Student: The target is the lasso peptide biosynthesis B2 protein from Sphingomonadales: MLARPFNVIRKLLGGARWAFEATIMLAAARFLIKFVPFRYWRKWLGDVAESSGPFHQNEKLDPDRARFVGIWVRRAAGKVPFDAVCLPQAMAGRWMLKRRGLAGRITIGARANDDDRNALFHAWLMHGDQCLTGQHERDTYKAFVRSEPQS

The starting binder is a nanobody: EVQLVESGGGLVQAGDSLRLSCTASGRTDDIFATAWFRQAPGKEREFVSVILWISGFADYADSVRGRFSISADSAKNTVYLQMNSLKPEDTAVYYCAVYTGFRFDGGRLRPTANHWGQGTQVTVSS

Predicted starting complex, target first:
Amino acid sequence: MLARPFNVIRKLLGGARWAFEATIMLAAARFLIKFVPFRYWRKWLGDVAESSGPFHQNEKLDPDRARFVGIWVRRAAGKVPFDAVCLPQAMAGRWMLKRRGLAGRITIGARANDDDRNALFHAWLMHGDQCLTGQHERDTYKAFVRSEPQS
Amino acid sequence: EVQLVESGGGLVQAGDSLRLSCTASGRTDDIFATAWFRQAPGKEREFVSVILWISGFADYADSVRGRFSISADSAKNTVYLQMNSLKPEDTAVYYCAVYTGFRFDGGRLRPTANHWGQGTQVTVSS
């Protein structure tokens, strides 16, 4: 009965692979957002327009694997030494989904700031109807984010 | 670096329609969103509508939902606000604002800069 130590090692290696991937993707997203003018990476958010209709035929729905992507992105975001908030998380998660052939749509919402003369912005990642990242911050915007199925 | 020109305001009667324009010049390829705000006499500035350039996603304040429509023409760097079924309470100075880039502020993601137009007066008589 050698399954116990092998299962523990396999789980540790699997977790390490997910953590490493999520960290690299967050770092890449953070670098783009902070140091690269938006005009050079804006097309990587262009999936928002492509995702407004049905999913691409080559991208699949797999809620369990997508949930794991979201979990590991959020875990890594809490441990990295740089700010990895809504947009870096959504970008990292979408890239991880795409590498797995899974559907992913970044949604960027806005709302009026009642105390300020500005709009506030929030980004979240969807897999079908499942929100993988940014859900906590989305709930904070409930008075405005009534736009979940926006017209 | 970004300059904005609003146009299309004027005096109209209740029930009329009016189309506002906000044309951007300069470094416009960094714009990810444009919003309209308005300020009536003696009131605080309030949100009217927003459009995200990369997706065409739009949203509206409840007071104008169903009557106003926002759209963008990226070839002209122009955002339009179509205002239908105007009411006297829509009387205000309308401002466009553009949002460029992003920054991290206290662990939050915020636009790098806001750029505002000079405003255009809309007056709706009964």
């Amino acid at each position: 009965m050698l399954a116990r130590p092998f299962n523990v090692i396999r789980k540790l290696l699997g977790g390490a692979r997910w953590a490493f991937e999520a960290t690299i993707m967050l770092a890449a997203a953070r670098f783009l957002i902070k140091f690269v003018p938006f005009r050079y990476w804006r097309k990587w958010l262009g999936d928002v327009a492509e995702s407004s209709g049905p999913f691409h035929q080559n991208e699949k729905l797999d809620p369990d694997r997508a949930r794991f992507v979201g979990i590991w992105v959020r875990r890594a975001a809490g441990k990295v030494p740089f700010d990895a908030v809504c947009l870096p998380q959504a970008m990292a998660g979408r890239w991880m989904l795409k590498r797995r052939g899974l559907a992913g749509r970044i949604t960027i919402g806005a709302r009026a700031n009642d105390d300020d003369r500005n709009a506030l912005f929030h980004a979240w990642l969807m897999h079908g109807d499942q929100c993988l990242t940014g859900q906590h911050e989305r709930d904070t915007y409930k008075a405005f984010v009534r736009s979940e199925p926006q017209s | 670096e970004v300059q904005l020109v609003e146009s299309g305001g004027g005096l109209v009667q209740a029930g009329d329609s009016l189309r506002l324009s906000c044309t951007a010049s300069g470094r416009t390829d960094d714009i990810f969103a444009t919003a309209w705000f308005r300020q009536a006499p003696g009131k605080e500035r309030e949100f009217v509508s927003v459009i995200l350039w990369i997706s065409g996603f739009a949203d509206y304040a409840d007071s104008v939902r169903g009557r106003f429509s926002i759209s963008a023409d990226s070839a002209k760097n122009t955002v339009y606000l179509q205002m239908n079924s105007l009411k006297p309470e829509d009387t205000a100075v309308y401002y466009c604002a553009v949002y460029t880039g992003f920054r991290f502020d206290g662990g939050r993601l915020r636009p790098t800069a806001n750029h505002w137009g000079q405003g255009t007066q809309v007056t709706v008589s009964s």

How does it sit on the target?

Tutor: The structures here are predictions, and every binding outcome is computed from them rather than measured. Numbering runs sequentially along each chain, without an antibody scheme.

The binder's CDR1 meets target F38, R39 and F121, while CDR2 lies against a strand carrying target I108 and A110. CDR3 covers a largely nonpolar surface including target I33, W41, L87 and F121. The framework touches the target loop around R117.

Student: Binder L52, in CDR2, rests against target I108 and F121. Should L52R be avoided?

Tutor: Yes, predicted binding drops. The mutant has no reliable placement on the target. Arginine probably suits these nonpolar neighbours poorly, since they cannot compensate for its charge.

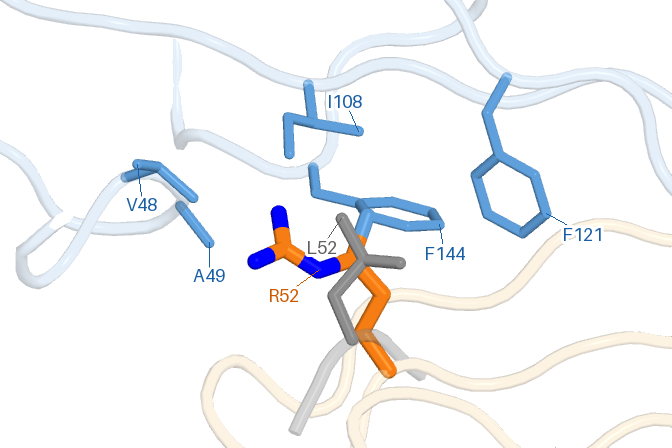
L52R near target I108 and F121, with the old side chain in gray, the new one in orange and target residues in blue. These views use one predicted model apiece and draw its polar contacts as dashes; a bond that most other predictions lack is treated as absent in the text.

Student: Binder F32 touches target F38 and F121, binder Y99 touches target A119 and F121, and binder R108 grazes target V85. What do F32R, Y99G and R108K together do to affinity?

Tutor: They are predicted to lower it, and the binding arrangement becomes uncertain. Removing aromatic rings from around target F121 is a plausible cause, but no single mutation can be blamed.

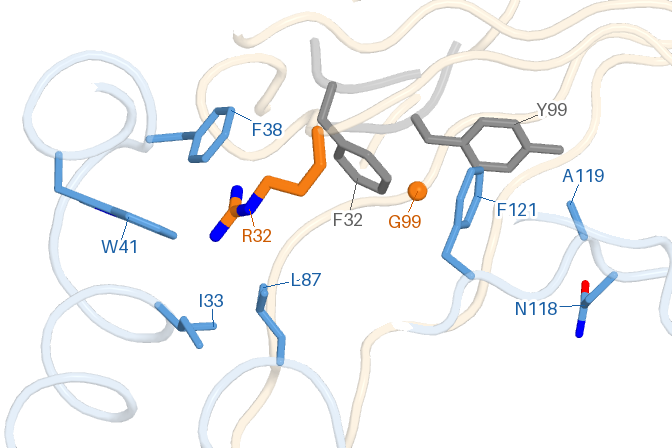
Y99G and F32R, with target F38, A119 and F121.

Student: Binder A33, in CDR1, contacts target F121. What is your best estimate: does A33V strengthen, weaken or preserve binding?

Tutor: It weakens it, by this computed estimate. No dependable structure of the complex emerges, though branched valine may crowd a space that accommodates alanine.

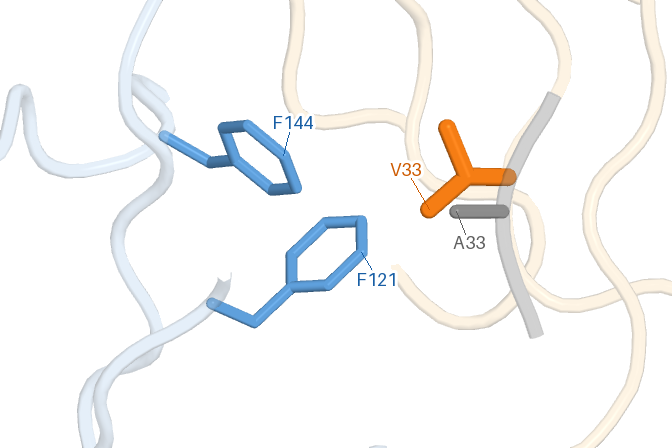
A33V beside target F121 and F144.

Student: Binder D30, also in CDR1, forms a salt bridge with target R39 and hydrogen bonds to its backbone. Imagine a mutant differing only by D30Y. How would its affinity compare?

Tutor: Its predicted affinity is lower, and its contacts cannot be assigned confidently. Tyrosine lacks the negative charge that complements target R39, which likely matters.

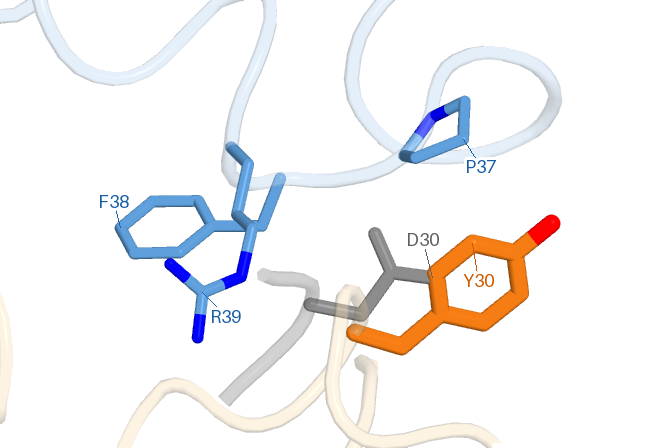
D30Y with target P37, F38 and R39.

Student: In CDR3, binder F102 nestles among target F38, W41 and L87. Does F102I improve binding?

Tutor: No, modelled binding worsens, with no convincing docking position. Isoleucine is still hydrophobic, but may not replace a broad ring among aromatic neighbours. The starting design remains the current lead.

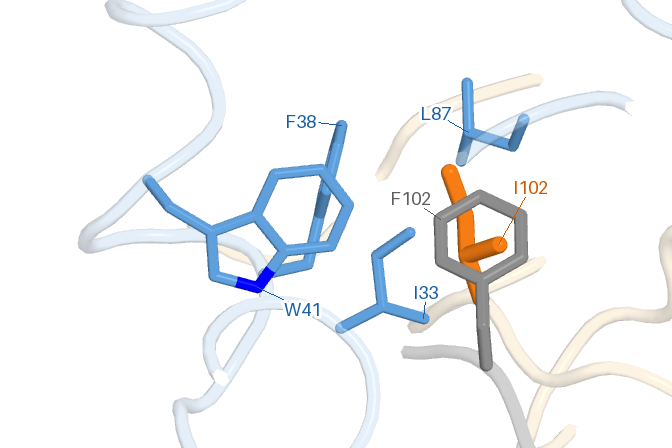
F102I among target I33, F38, W41 and L87.

Student: Binder F32 contacts target F38 and F121. In CDR3, binder P111 touches target F121, while binder T112 has no steady partner. Should the combination of F32T, P111L and T112S be avoided?

Tutor: Not necessarily; it is predicted to be neutral, so the current lead stays. Binder T32 keeps only target F38, and binder S112 brushes target N118. Binder L111 touches target F121 and forms a backbone hydrogen bond with target A119. Elsewhere, contacts appear with target R146 and S147, while binder A33 and Y99 lose target F121. Gains and losses may cancel.

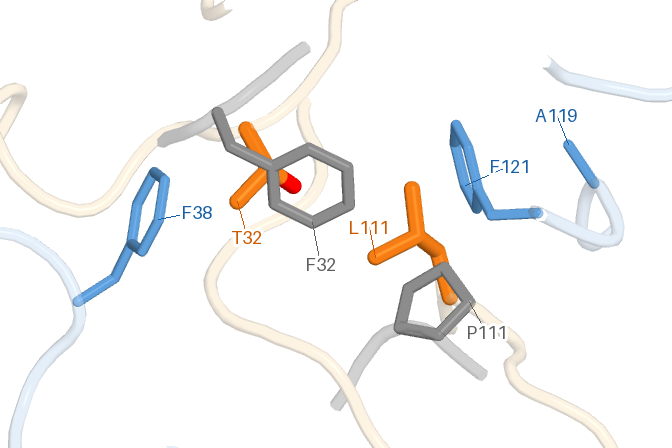
P111L and F32T, with target F38, A119 and F121.

Student: What does P111L alone, replacing that proline against target F121, do to affinity?

Tutor: It raises predicted affinity, and this mutant becomes the current lead. Binder L111 lies against target A119 and F121 and again hydrogen bonds to the A119 backbone. The nanobody shifts, bringing its F57 onto target G109 and Y141.

Proline has no backbone NH to donate, so leucine plausibly permits pairing with the target strand while keeping nonpolar contact. The comparison also suggests that F32T and T112S, taken together, offset this benefit.

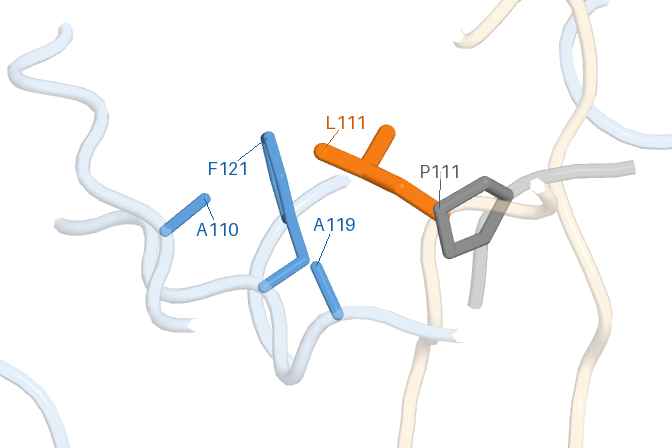
P111L beside target A110, A119 and F121.

Student: Binder L109, in CDR3, touches target L87 and F121 and hydrogen bonds to the latter's backbone. Would you estimate that L109F strengthens, weakens or preserves binding?

Tutor: The prediction is that it weakens it. The ring contacts target C86, L87 and F121, but the backbone bond disappears. Its bulk may push the paired backbones out of alignment.

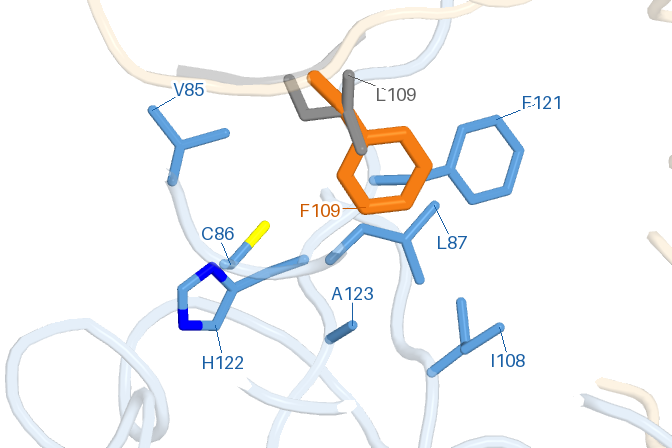
L109F with target C86, L87 and F121.

Student: Binder S55, in CDR2, sits against target V48. Suppose a mutant differs from the current lead only by S55D. How does it compare?

Tutor: Its expected affinity is far lower, and where it would sit is unclear. Placing a charge beside a nonpolar valine may cost aspartate its surrounding water without supplying a partner.

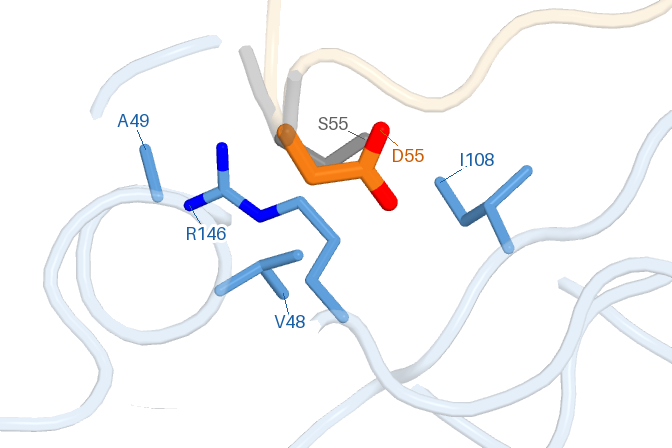
S55D near target V48, A49 and I108.

Student: Binder F32 now touches target F38, I108 and F121. Does F32Y improve binding?

Tutor: No, predicted binding becomes much worse, without a trustworthy model of the complex. The added hydroxyl may find neither room nor a hydrogen bond partner in this hydrophobic patch.

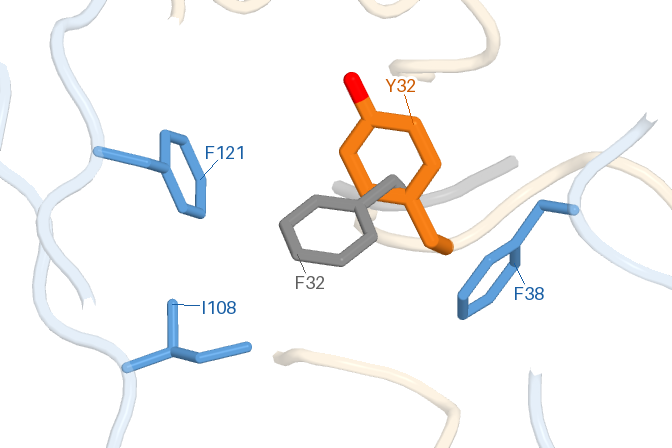
F32Y among target F38, I108 and F121.

Student: Binder F104, in CDR3, is surrounded by target R30, I33, D83, V85 and P88. Should F104Y be avoided?

Tutor: Yes, computed binding drops. The nanobody shifts, and the tyrosine keeps target R30, D83 and V85 but loses I33 and P88. Its hydroxyl may keep the ring from settling against the nonpolar part of this site.

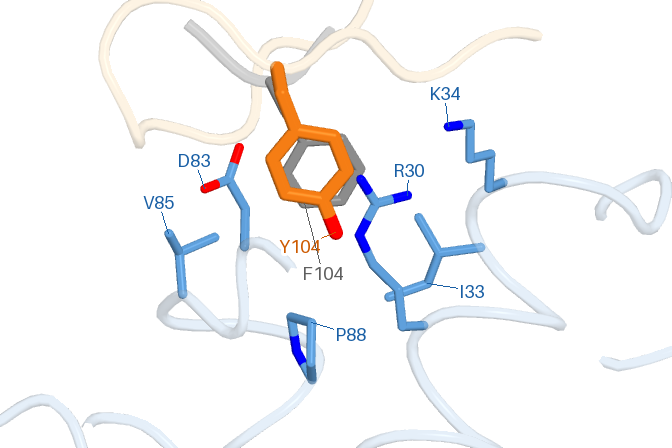
F104Y with target R30, I33, D83, V85 and P88.

Student: Binder Y99, in CDR3, now rests on target A119. What does Y99F do to affinity?

Tutor: It lowers it in the prediction. The ring keeps that contact, but the nanobody moves, and its L52 and F57 lose target G109. The hydroxyl seems useful here, although the local contacts don't explain why.

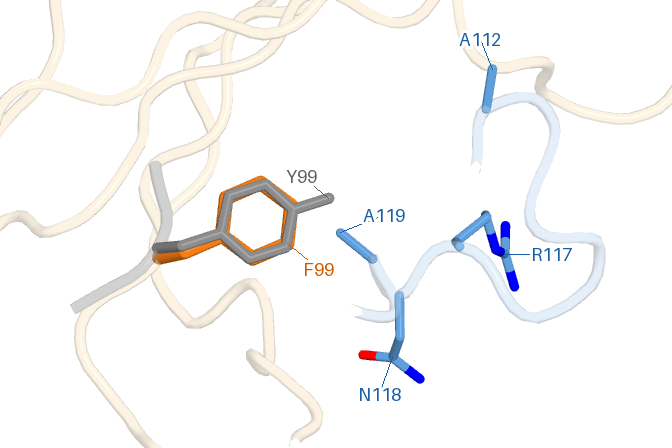
Y99F near target R117, N118 and A119.

Student: Binder D59, in CDR2, only skims target A110, R111 and F144. What is your estimate for D59W: stronger, weaker or preserved binding?

Tutor: Weaker, as modelled. Tryptophan spreads over those residues and target A112 and K142. However, the nanobody repositions, so its F32 loses target F121 and its L52 loses target I108 and G109. The new packing seems to come at the expense of the central patch.

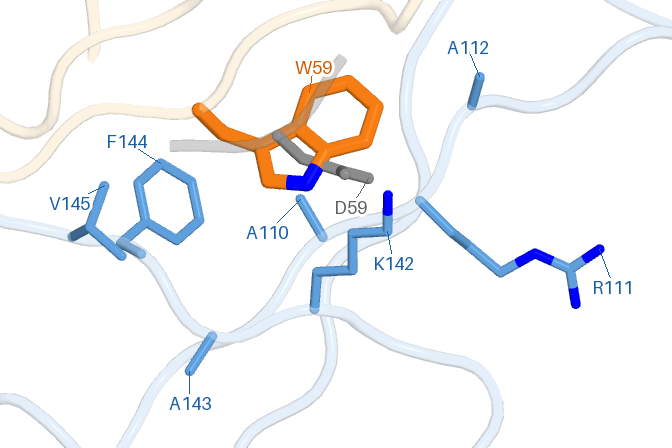
D59W with target A110, R111, A112, K142 and F144.

Student: Binder R103, in CDR3, makes glancing contact with target N118. Imagine the current lead with only R103Q changed. How would affinity compare?

Tutor: Predicted affinity is comparable, and the mutation is not carried forward. Glutamine has no steady target contact, suggesting that arginine contributes little in this design.

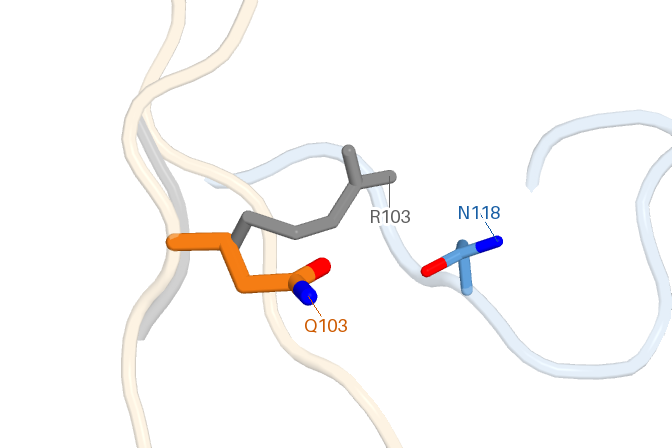
R103Q near target N118.

Student: Binder I51, in CDR2, has no consistent contact with the target. Does I51Y improve binding?

Tutor: No, it is computed to be roughly neutral, and the current lead is unchanged. Tyrosine finds no lasting partner either, which probably explains the result, although neighbouring binder L52 loses target I108.

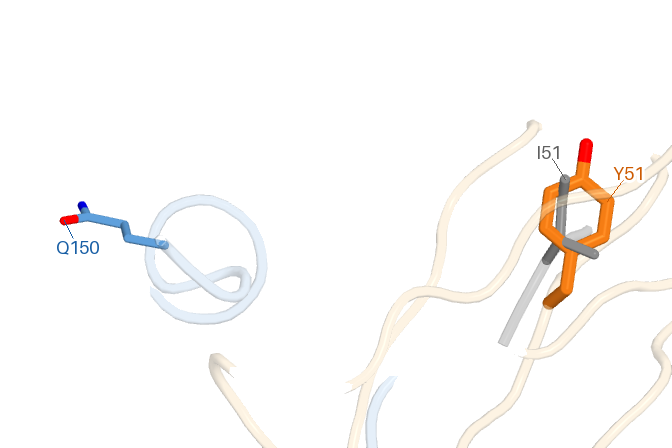
I51Y with target Q150.

Student: Should F32V be avoided, given that the binder's ring there meets target F38, I108 and F121?

Tutor: No, it boosts predicted binding, and it joins P111L in the current lead. Valine keeps only target F38, while binder I54 gains target I108.

A compact nonpolar residue may let CDR2 settle closer. That fits the poor result with tyrosine and the lack of gain in mutants containing charged arginine or polar threonine here, though those carry other mutations too.

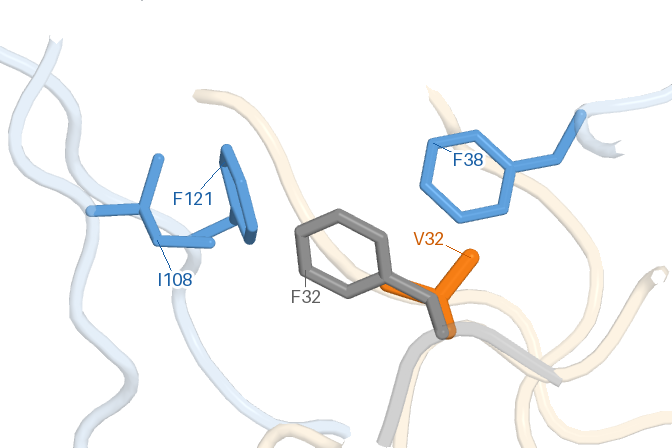
F32V beside target F38, I108 and F121.

Student: In CDR3, binder R108 touches target L120. Binder R110 forms a salt bridge with target D116 and contacts target N118 and L120, while binder A113 has no steady partner. What do R108K, R110Y and A113V together do to affinity?

Tutor: They raise predicted affinity, and all are kept. Binder K108 retains target L120, and binder Y110 retains target N118 and L120 without the salt bridge. Binder V113 and framework W116 now lean on target R117, while binder Y99 hydrogen bonds to its backbone. A closer fit around this target loop may outweigh the lost charge pair, but no individual mutation can take the credit.

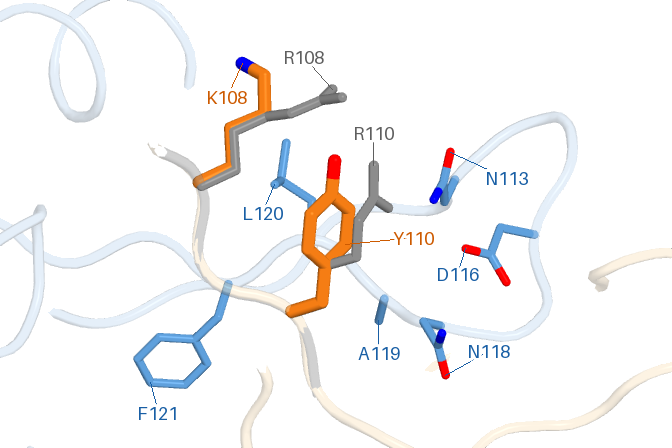
R110Y and R108K, with target D116, N118 and L120.

Student: Which design comes out best overall?

Tutor: The one carrying F32V, R108K, R110Y, P111L and A113V: EVQLVESGGGLVQAGDSLRLSCTASGRTDDIVATAWFRQAPGKEREFVSVILWISGFADYADSVRGRFSISADSAKNTVYLQMNSLKPEDTAVYYCAVYTGFRFDGGKLYLTVNHWGQGTQVTVSS

Its predicted binding is far better than the starting design's, though confidence in the modelled interface is only moderate.

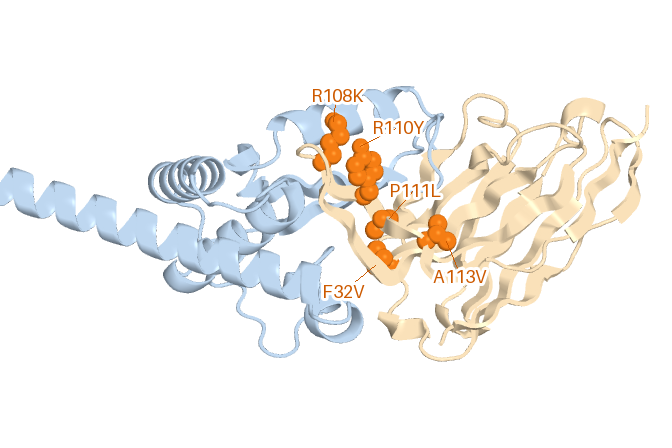
The final complex, with the target in pale blue, the binder in pale orange and side chains that differ from the start as orange spheres.

Student: So what does this target want from a binder?

Tutor: The predictions favor well-fitted nonpolar side chains over target F38, L87, I108 and F121, together with backbone pairing along target A119 to F121. In the binder's CDR3, that means leucines at 109 and 111 and phenylalanines at 102 and 104. In CDR1 and CDR2, it means compact V32, small A33 and nonpolar L52.

Around that core, they favor binder D30 opposite target R39, uncharged serine at binder position 55, and binder Y99 with its hydroxyl. Binder K108, Y110 and V113 are supported as a group along target R117 to L120.

They argue against charge at binder positions 52 and 55, an added hydroxyl on the rings at 32 and 104, and extra bulk at 33, 59 and 109. Above all, the predictions favor side chains that fit their own site while leaving the central packing and backbone pairing intact.